Minibinder variants against Streptococcus acyl-ACP thioesterase

The target is acyl-ACP thioesterase from Streptococcus: MGLTYQMKMKIPFDMADMNGHIKLPDVILLSLQVSGMQSIELGVSDKTILEEHNLVWIITDYDIEVVRLPRFAEEITIETEALSYNRLFCYRRFTIYDETGQELIHMMATFVLMDRDSRRVHVVEPEIVAPYQSDFDKNLSAGQSMSP

The starting minibinder is: MTDPNAKKLRLIILAGDEFTLEPLANVTPEELARFRREFAEGISEFAGGLEDFRDDEEAVRRVLEEAHRAFFQ

The predicted pose of the binder on its target:
């Protein structure tokens, strides 16, 4: 289990669709902002990883579970955690809660590293992920995109 | 997530602003069509990467293809 990070926010009106709900892609964008803030706080921001390690994070896929989408003006909490990694993949959890603590959305995002110069997939460097305290799991890759 | 009624989806990001969105549970055809339209409006924003590298379509395609092959091995 890695370090959890969370931010509370209110859904802005301009993100709501005609039915008063935030669109699922916009939930993902907000979630990535939250994980970006964690990375900055831990000293491993995308800029730092590029400048110091010559690497760029690329997201390959999301596994998404939705009970319901948040509504405009609703106060939500987005929680994230760099959960685990193996030789090539990093897995990050996002969970969105309503004001009562009820889980609305759960997502698992899969990341790979690209070397800036070679523009090829790069193996996960343990020092980049160590600040997140994520778990190394050699056997996680196949079939683990959606945790029970 | 333990809610048996939760909608389950898998989004796979591909190069060139392409993606697949697979319904895994509790998603109606109408909901799926809506989600696909919504993601088509800005899928590149969810792939990560710094702005300068998002315009290098061939590099992003190569990385995504390598990752997807390794994932499904």
């Amino acid at each position: 289990m890695g370090l959890t990070y969370q931010m509370k926010m209110k859904i802005p009106f301009d993100m709501a669709d005609m039915n008063g709900h935030i669109k699922l892609p916009d939930v993902i964008l907000l979630s990535l902002q939250v994980s970006g803030m964690q990375s900055i706080e831990l000293g491993v921001s995308d800029k730092t990883i590029l400048e110091e390690h010559n690497l760029v994070w690329i997201i390959t896929d999301y596994d998404i579970e939705v009970v319901r989408l948040p509504r405009f003006a609703e106060e939500i909490t987005i929680e994230t955690e760099a959960l685990s990694y193996n030789r090539l993949f990093c897995y990050r959890r996002f969970t969105i809660y309503d004001e009562t603590g009820q889980e609305l959305i759960h997502m698992m995002a899969t990341f790979v590293l690209m070397d800036r110069d070679s523009r090829r997939v790069h193996v996960v460097e343990p020092e980049i992920v160590a600040p997140y305290q994520s778990d190394f799991d050699k056997n996680l890759s196949a079939g683990q995109s959606m945790s029970p | 997530m333990t809610d048996p009624n939760a909608k389950k989806l898998r989004l796979i990001i591909l190069a060139g602003d392409e993606f697949t969105l697979e319904p895994l549970a509790n998603v109606t055809p109408e909901e799926l069509a809506r989600f696909r339209r919504e993601f088509a409006e800005g899928i590149s924003e969810f792939a990560g990467g710094l702005e300068d590298f998002r315009d290098d379509e061939e590099a992003v395609r190569r990385v995504l293809e390598e990752a997807h092959r390794a994932f499904f091995q």

Every structure and binding outcome here comes from prediction, and none has been measured.

1. A70L in the binder, compared with the starting design, produces equivalent predicted binding. Ala70, in helix 2, only grazes the target's Leu88 and Phe89. Leucine reaches far enough to rest against Leu88, but this extra hydrophobic contact brings no clear benefit, so the starting design remains the current lead.

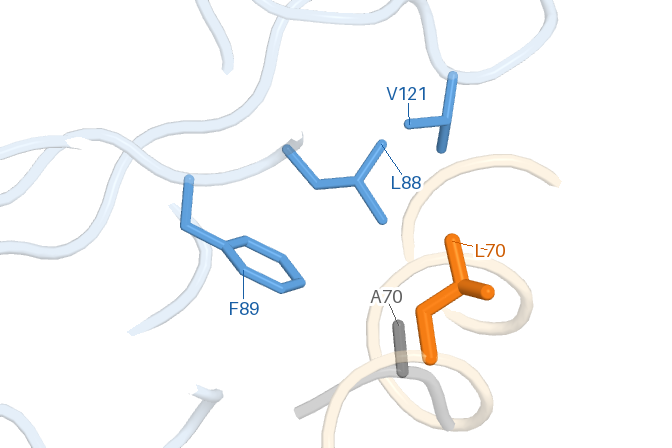
A70L near target Leu88, Phe89 and Val121, with the old side chain in gray, the new one in orange and target residues in blue. The close-ups each come from a single predicted structure, whose polar contacts are dashed; only those that persist from model to model count as bonds in the text.

2. Checked in silico, R10V looks like a large downgrade. Arg10, on the binder's strand, forms salt bridges with the target's Asp61 and Asp63. With valine there, the binder has no reliable predicted placement, so new contacts cannot be read. The likely problem is that a short, neutral side chain leaves both aspartates without their positive partner.

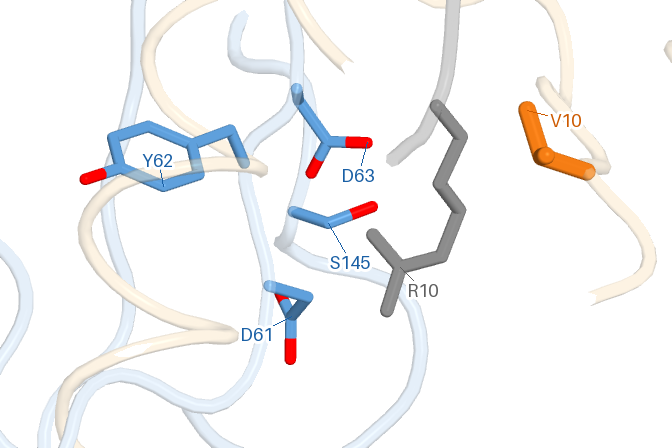
R10V laid onto the earlier design's pose, beside target Asp61, Tyr62 and Asp63.

3. The I13F variant is predicted to bind the target about as well as the current lead. Ile13, on the binder's strand, lies against target Ile59, Thr60 and Tyr62 and shares a backbone hydrogen bond with Thr60. Phenylalanine keeps all of this. The site seems to accept either hydrophobic shape, and isoleucine stays.

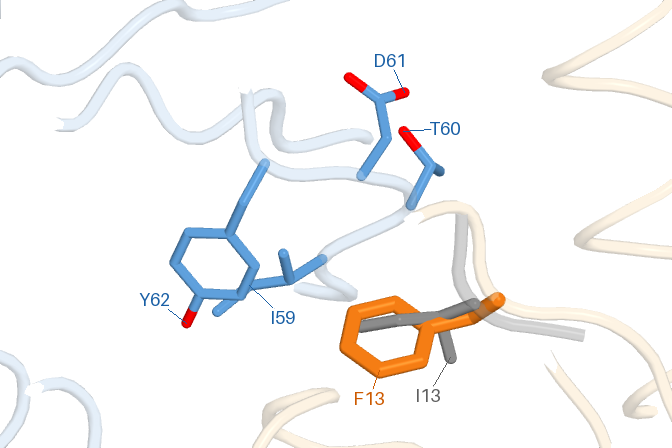
I13F alongside target Ile59, Thr60 and Tyr62.

4. With A47V, the binder is expected to bind the target as before. Ala47, in the loop between the binder's helices, makes a backbone hydrogen bond with target Ile59, whereas valine only brushes that residue. Binder Ile13 also loses target Tyr62, and binder Phe71 loses target Phe89. The contacts don't explain why these losses cost so little. Alanine is kept.

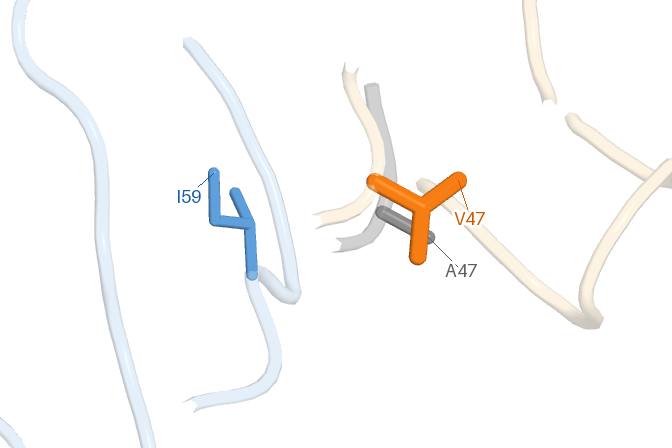
A47V next to target Ile59.

5. M1R, L50V and H68S together produce modelled binding equivalent to the current lead's. The binder's N-terminal Met1 touches target Glu65, Val67, Glu103, Ile105 and His106; arginine trades this broad contact for a salt bridge to Glu65 and a hydrogen bond and packing with His106. In the binder's loop, Val50 gives up contact with the target's own Leu50, while Ser68 in helix 2 loses a faint touch on target Thr60. Gains and losses may cancel, and none of the mutations is carried forward.

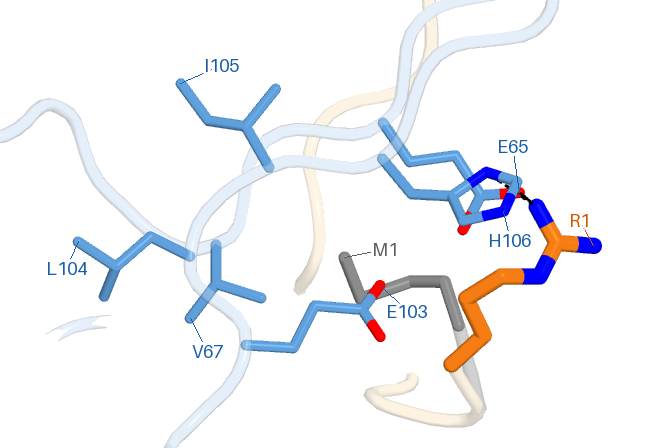
M1R among target Glu65, Val67, Glu103 and His106.

6. In silico, E45I looks like a wash. Glu45, in the binder's loop, skims Leu29 and Leu32 on a target helix. Isoleucine might seem a better match for leucines, but it finds no lasting contact, and neighbouring binder Phe46 comes away from target Pro25, Ile28 and Leu29. A hydrophobic side chain near a hydrophobic surface does not necessarily engage it.

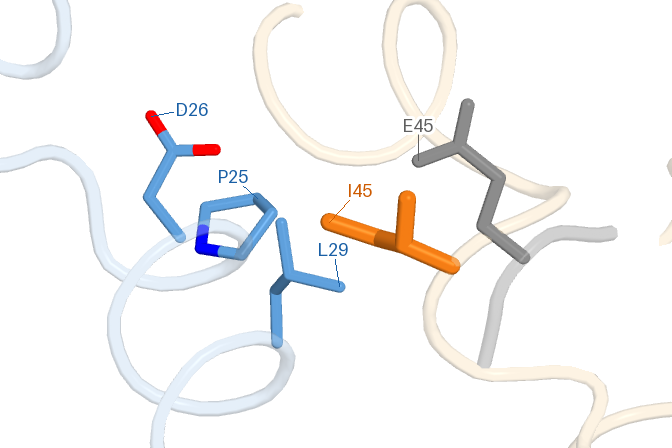
E45I near target Pro25, Asp26 and Leu29.

7. The M1Y, A47Y and E66W variant binds about as well in the prediction. Binder Tyr1 keeps only target Glu103 from methionine's partners. Tyr47 exchanges the backbone bond to target Ile59 for one to Tyr62 and leans on Pro25. In helix 2, Trp66 gives up glutamate's salt bridge to target Arg120 and hydrogen bond to Val121, instead covering Leu88, Phe89, Val121 and Met146. New nonpolar contact may offset the lost polar bonds, and the current lead is unchanged.

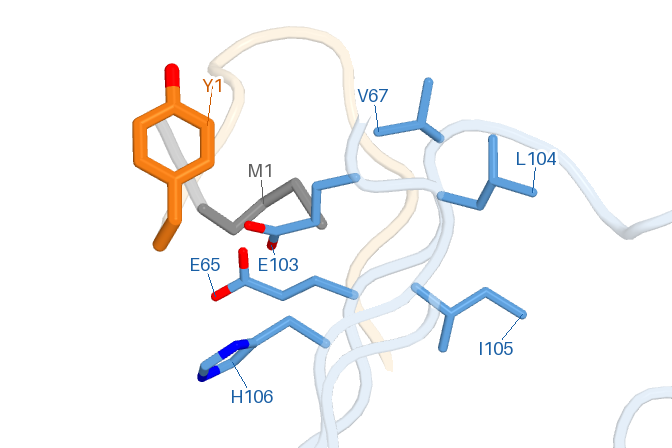
M1Y with target Glu65, Val67, Glu103 and His106.

8. With A47W, the binder is predicted to bind far less readily. Alanine's backbone bond to target Ile59 disappears, and tryptophan finds no stable partner. The pose shifts: in binder helix 1, Phe35 leaves target Leu24 and Glu38 leaves target Lys23, while binder Arg61 ends up near the like-charged Lys23. Since valine is tolerated here, as is tyrosine in combination, the inference is that the larger indole ring exceeds what this loop can accommodate.

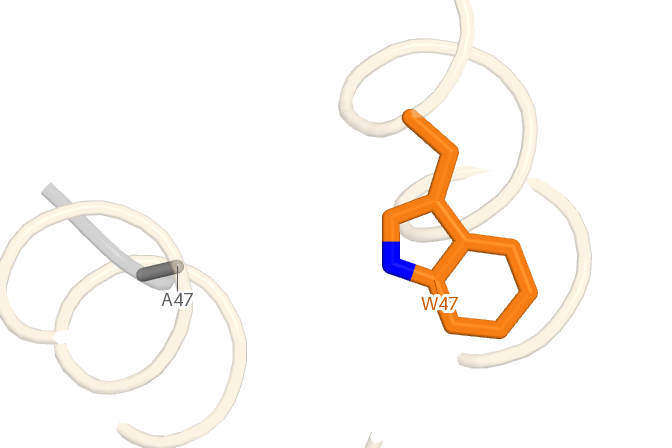
A47W with the old binder laid onto the new pose, where no target residue is close enough to be drawn.

9. G49V, compared with the current lead, produces equivalent computed binding. Gly49, in the binder's loop, makes a backbone hydrogen bond with target Trp57. Valine replaces it with packing against target Ile58, plausibly an even trade. Farther away, binder Met1 loses target Glu65, Val67 and Glu103 without an evident penalty. Glycine stays.

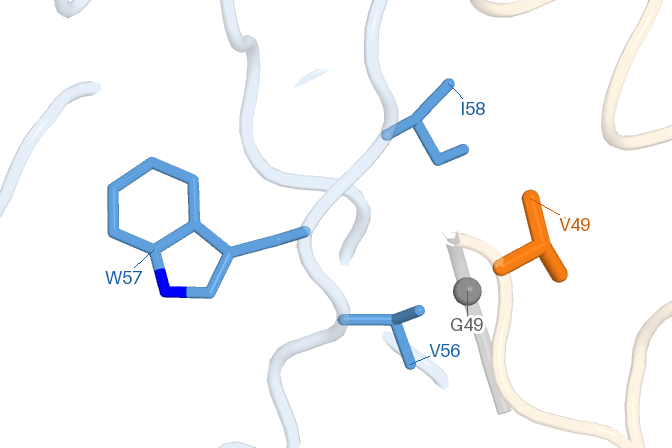
G49V beside target Val56, Trp57 and Ile58.

10. Checked computationally, E45K comes out even. Where the binder's glutamate hardly reaches target Leu29, lysine lies against it, probably using the hydrocarbon part of its long side chain. Binder Leu50 also picks up target Asp46. The reversed charge forms no salt bridge, and together with E45I this suggests that position 45 has little preference for charge.

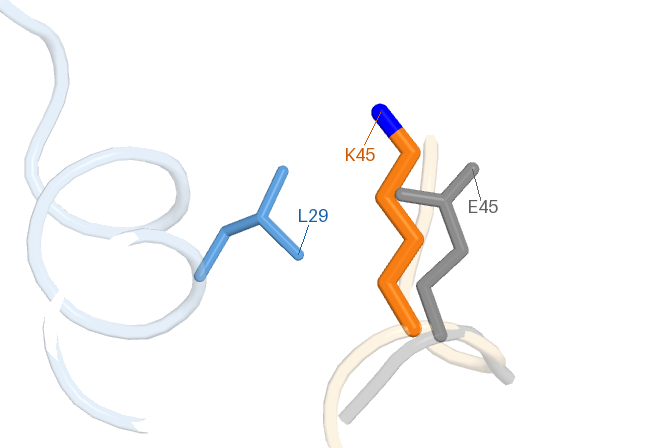
E45K next to target Leu29.

11. The R10F variant is predicted to bind the target far worse. The salt bridges to target Asp61 and Asp63 are gone, and phenylalanine instead sits among target Leu24, Ile64 and Val66. The binder's strand appears to slip by one residue: Phe10 takes the backbone bond to target Ile64 that Leu9 makes in the current lead, and Lys8 takes Lys7's bond to target Val66. As with valine, a hydrophobic side chain seems a poor substitute for a positive charge facing these acids.

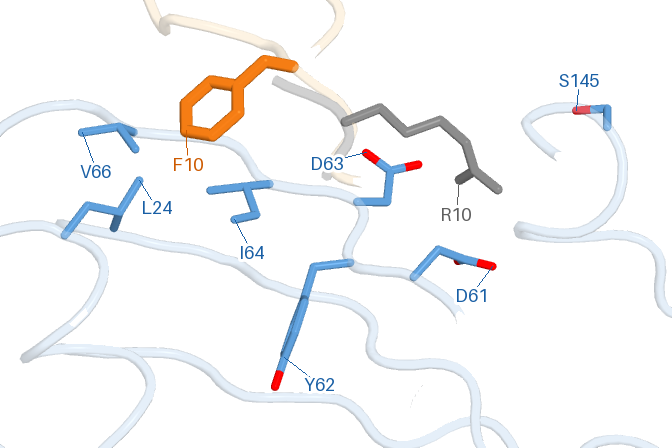
R10F with target Leu24, Asp61, Asp63, Ile64 and Val66.

12. With H68Q, the modelled binder holds the target as before. His68, in helix 2, makes only glancing contact with target Thr60, and glutamine makes none that persists. Binder Val63 also loses target Ile58. This agrees with the candidate containing serine here, suggesting that position 68 contributes little in the current lead, which is still the starting design.

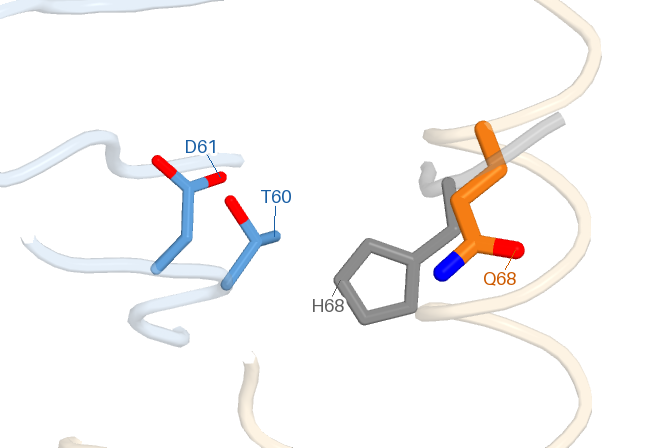
H68Q near target Thr60 and Asp61.

13. D3I, E41W and F71K together produce tighter predicted binding. Near the binder's N-terminus, Ile3 keeps contact with target Val67 and adds Glu103 and a backbone hydrogen bond to Glu65. In helix 1, Trp41 loses glutamate's salt bridge to target Lys23 and finds no replacement. In helix 2, Phe71 touches only target Phe89; lysine retains that contact while adding a salt bridge to Asp61 and a hydrogen bond to Thr110. Nearby, binder His68 now bonds to the backbone of target Thr60, and binder Phe72 meets Asp61. Lysine's nonpolar stem and charged tip plausibly suit this mixed patch, though this candidate alone cannot assign credit. All three mutations are carried forward as the current lead.

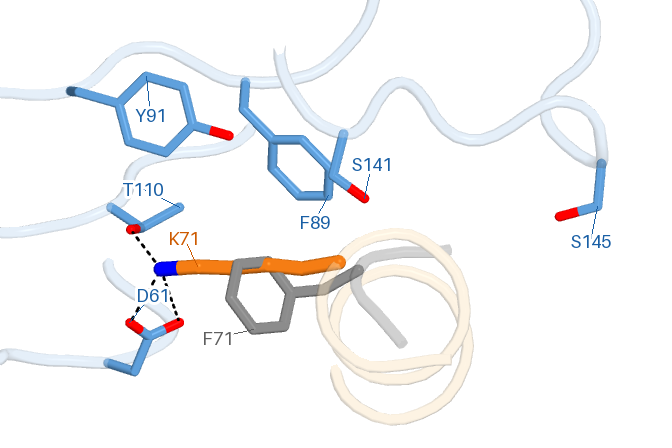
F71K among target Asp61, Phe89, Tyr91 and Thr110.

14. Checked in silico, R10Y with I12T and L64Q looks like a downgrade. In the current lead, binder Arg10 forms a salt bridge with target Asp63. Tyrosine lies along target Asp61, Tyr62 and Asp63 and hydrogen-bonds to Asp61, but carries no charge. Binder Thr12, like isoleucine, only skims target Thr60 and Asp61, while Gln64 in helix 2 loosens leucine's contact with Thr60. The lost charge fits the other results at position 10, but the accompanying mutations may share the blame.

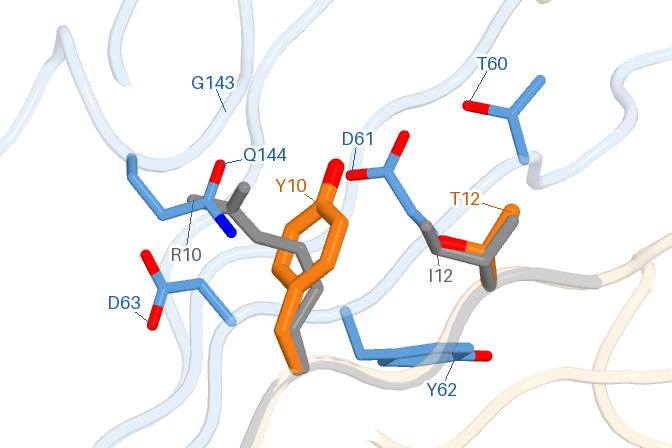
R10Y and I12T across from target Thr60, Asp61, Tyr62 and Asp63.

15. The D56L variant is expected to bind about as well as the current lead. Asp56, in the binder's loop, both touches target Arg119 and forms a salt bridge with it; leucine keeps only the packing. Binder Val60 gains target Ile58 and Met114, while binder Gly49 loses its backbone bond to target Trp57. Either the salt bridge is worth little or the rearrangement compensates. Aspartate stays.

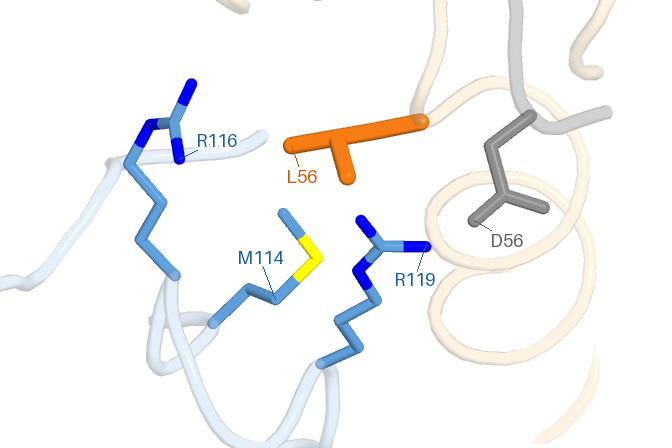
D56L near target Met114, Arg116 and Arg119.

16. With L11M, G49L and K71T, the binder is predicted to bind less readily. Met11 preserves the strand's backbone bond and packing with target Tyr62. Leu49 swaps the bond to target Trp57 for contact with Ile58, much as valine does. Thr71 loses lysine's bonds to target Asp61 and Thr110 and scarcely reaches Phe89. That makes K71T the main suspect, although it is not isolated here and binder Arg10 regains its bridge to Asp61.

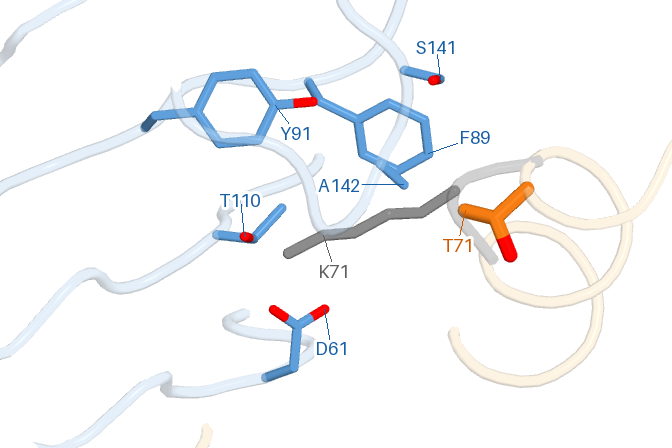
K71T with target Asp61, Phe89, Tyr91 and Thr110.

17. K71Y alone, compared with the current lead, produces looser predicted binding. Tyrosine rests against target Phe89 and Met146, but lacks lysine's salt bridge to Asp61 and hydrogen bond to Thr110. Binder His68 also loses its bond to target Thr60, and binder Ala70 leaves Phe89. This single mutation shows that position 71 matters in the model, probably because aromatic packing cannot replace those polar bonds. Lysine stays.

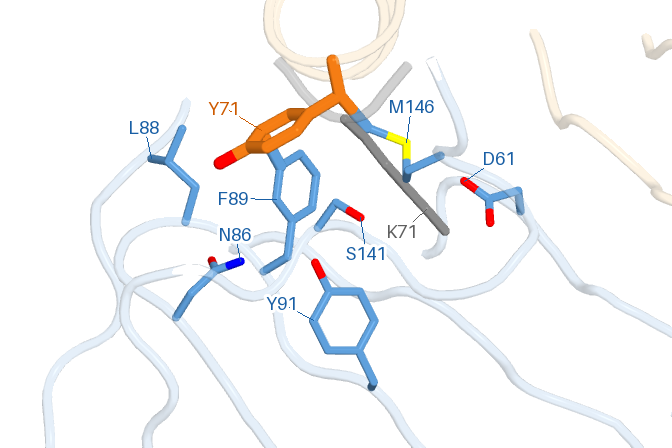
K71Y beside target Asp61, Phe89, Tyr91 and Met146.

18. In silico, the reversion I3D looks like a wash. Binder Asp3 still touches target Val67, but lacks isoleucine's contact with Glu103 and backbone bond to Glu65. Those interactions appear dispensable, so D3I is unlikely to account for the gain in candidate 13. The current lead keeps Ile3.

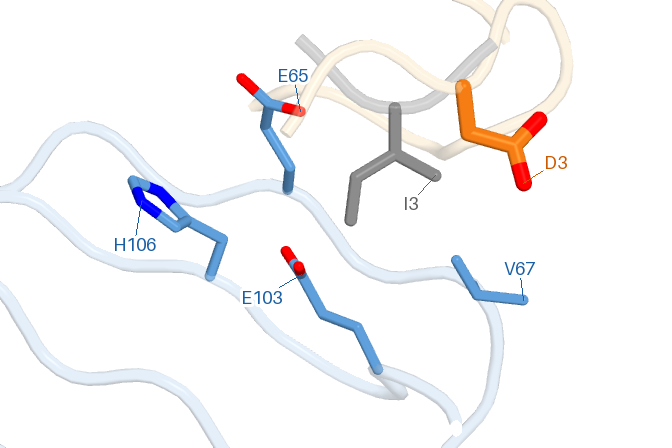
I3D near target Glu65, Val67 and Glu103.

19. The D52L variant is predicted to bind the target better. Asp52, in the binder's loop, has no consistent partner, whereas leucine settles against target Val56, which binder Phe53 also touches. Replacing a charged side chain with a nonpolar one probably extends this small hydrophobic cluster. Elsewhere, binder Lys71 gains target Ala142 and binder Ala67 loses target Val112. The mutation is carried forward.

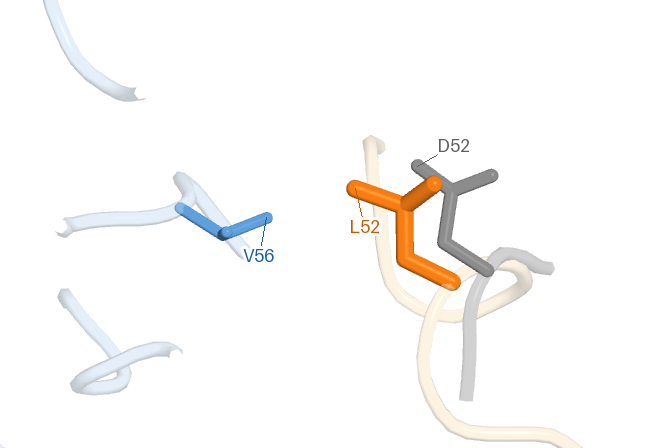
D52L next to target Val56.

The best design overall is candidate 19, which carries D3I, E41W, D52L and F71K and is predicted to bind far better than the start.

Its sequence is: MTIPNAKKLRLIILAGDEFTLEPLANVTPEELARFRREFAWGISEFAGGLELFRDDEEAVRRVLEEAHRAKFQ

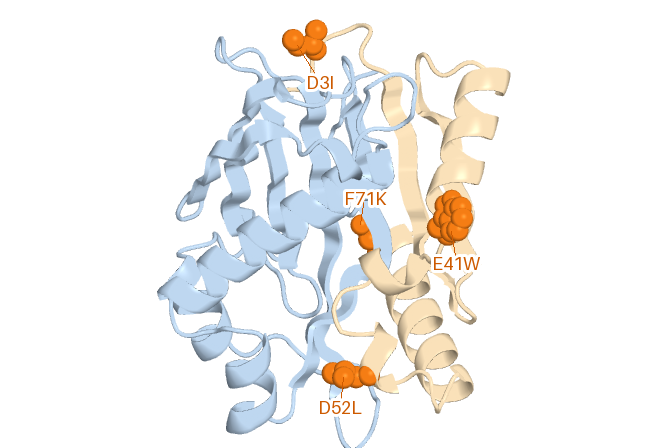
The whole final complex, with the target in pale blue, the binder in pale orange and side chains that differ from the start as orange spheres.

So what does this target want from a binder? The predictions favor a strand that pairs with the target's own, with binder Lys7, Leu9, Leu11 and Ile13 making backbone bonds to target Val66, Ile64, Tyr62 and Thr60. Binder Ala47 and Gly49 extend that pairing to target Ile59 and Trp57. The clearest side-chain preference is for long, positively charged residues facing the target's aspartates: Arg10 for Asp63, and Lys71 for Asp61, where it also reaches Thr110 and Phe89.

Around that centre, the predictions favor leucine at binder position 52, joining Phe53 on target Val56. The final model also places binder Phe35, Phe39 and Phe46 over the target helix bearing Leu24, Pro25, Ile28 and Leu29, and binder Val63 against target Met114 and Val121, although no candidate mutates those phenylalanines or that valine.

The predictions disfavor uncharged replacements for binder Arg10 or Lys71, even aromatic ones that make new contacts, and tryptophan at position 47. Binder positions 1, 3, 13, 45, 49, 56, 68 and 70 tolerate substitutions without a predicted gain, and Trp41 is carried along with no evidence of a benefit of its own.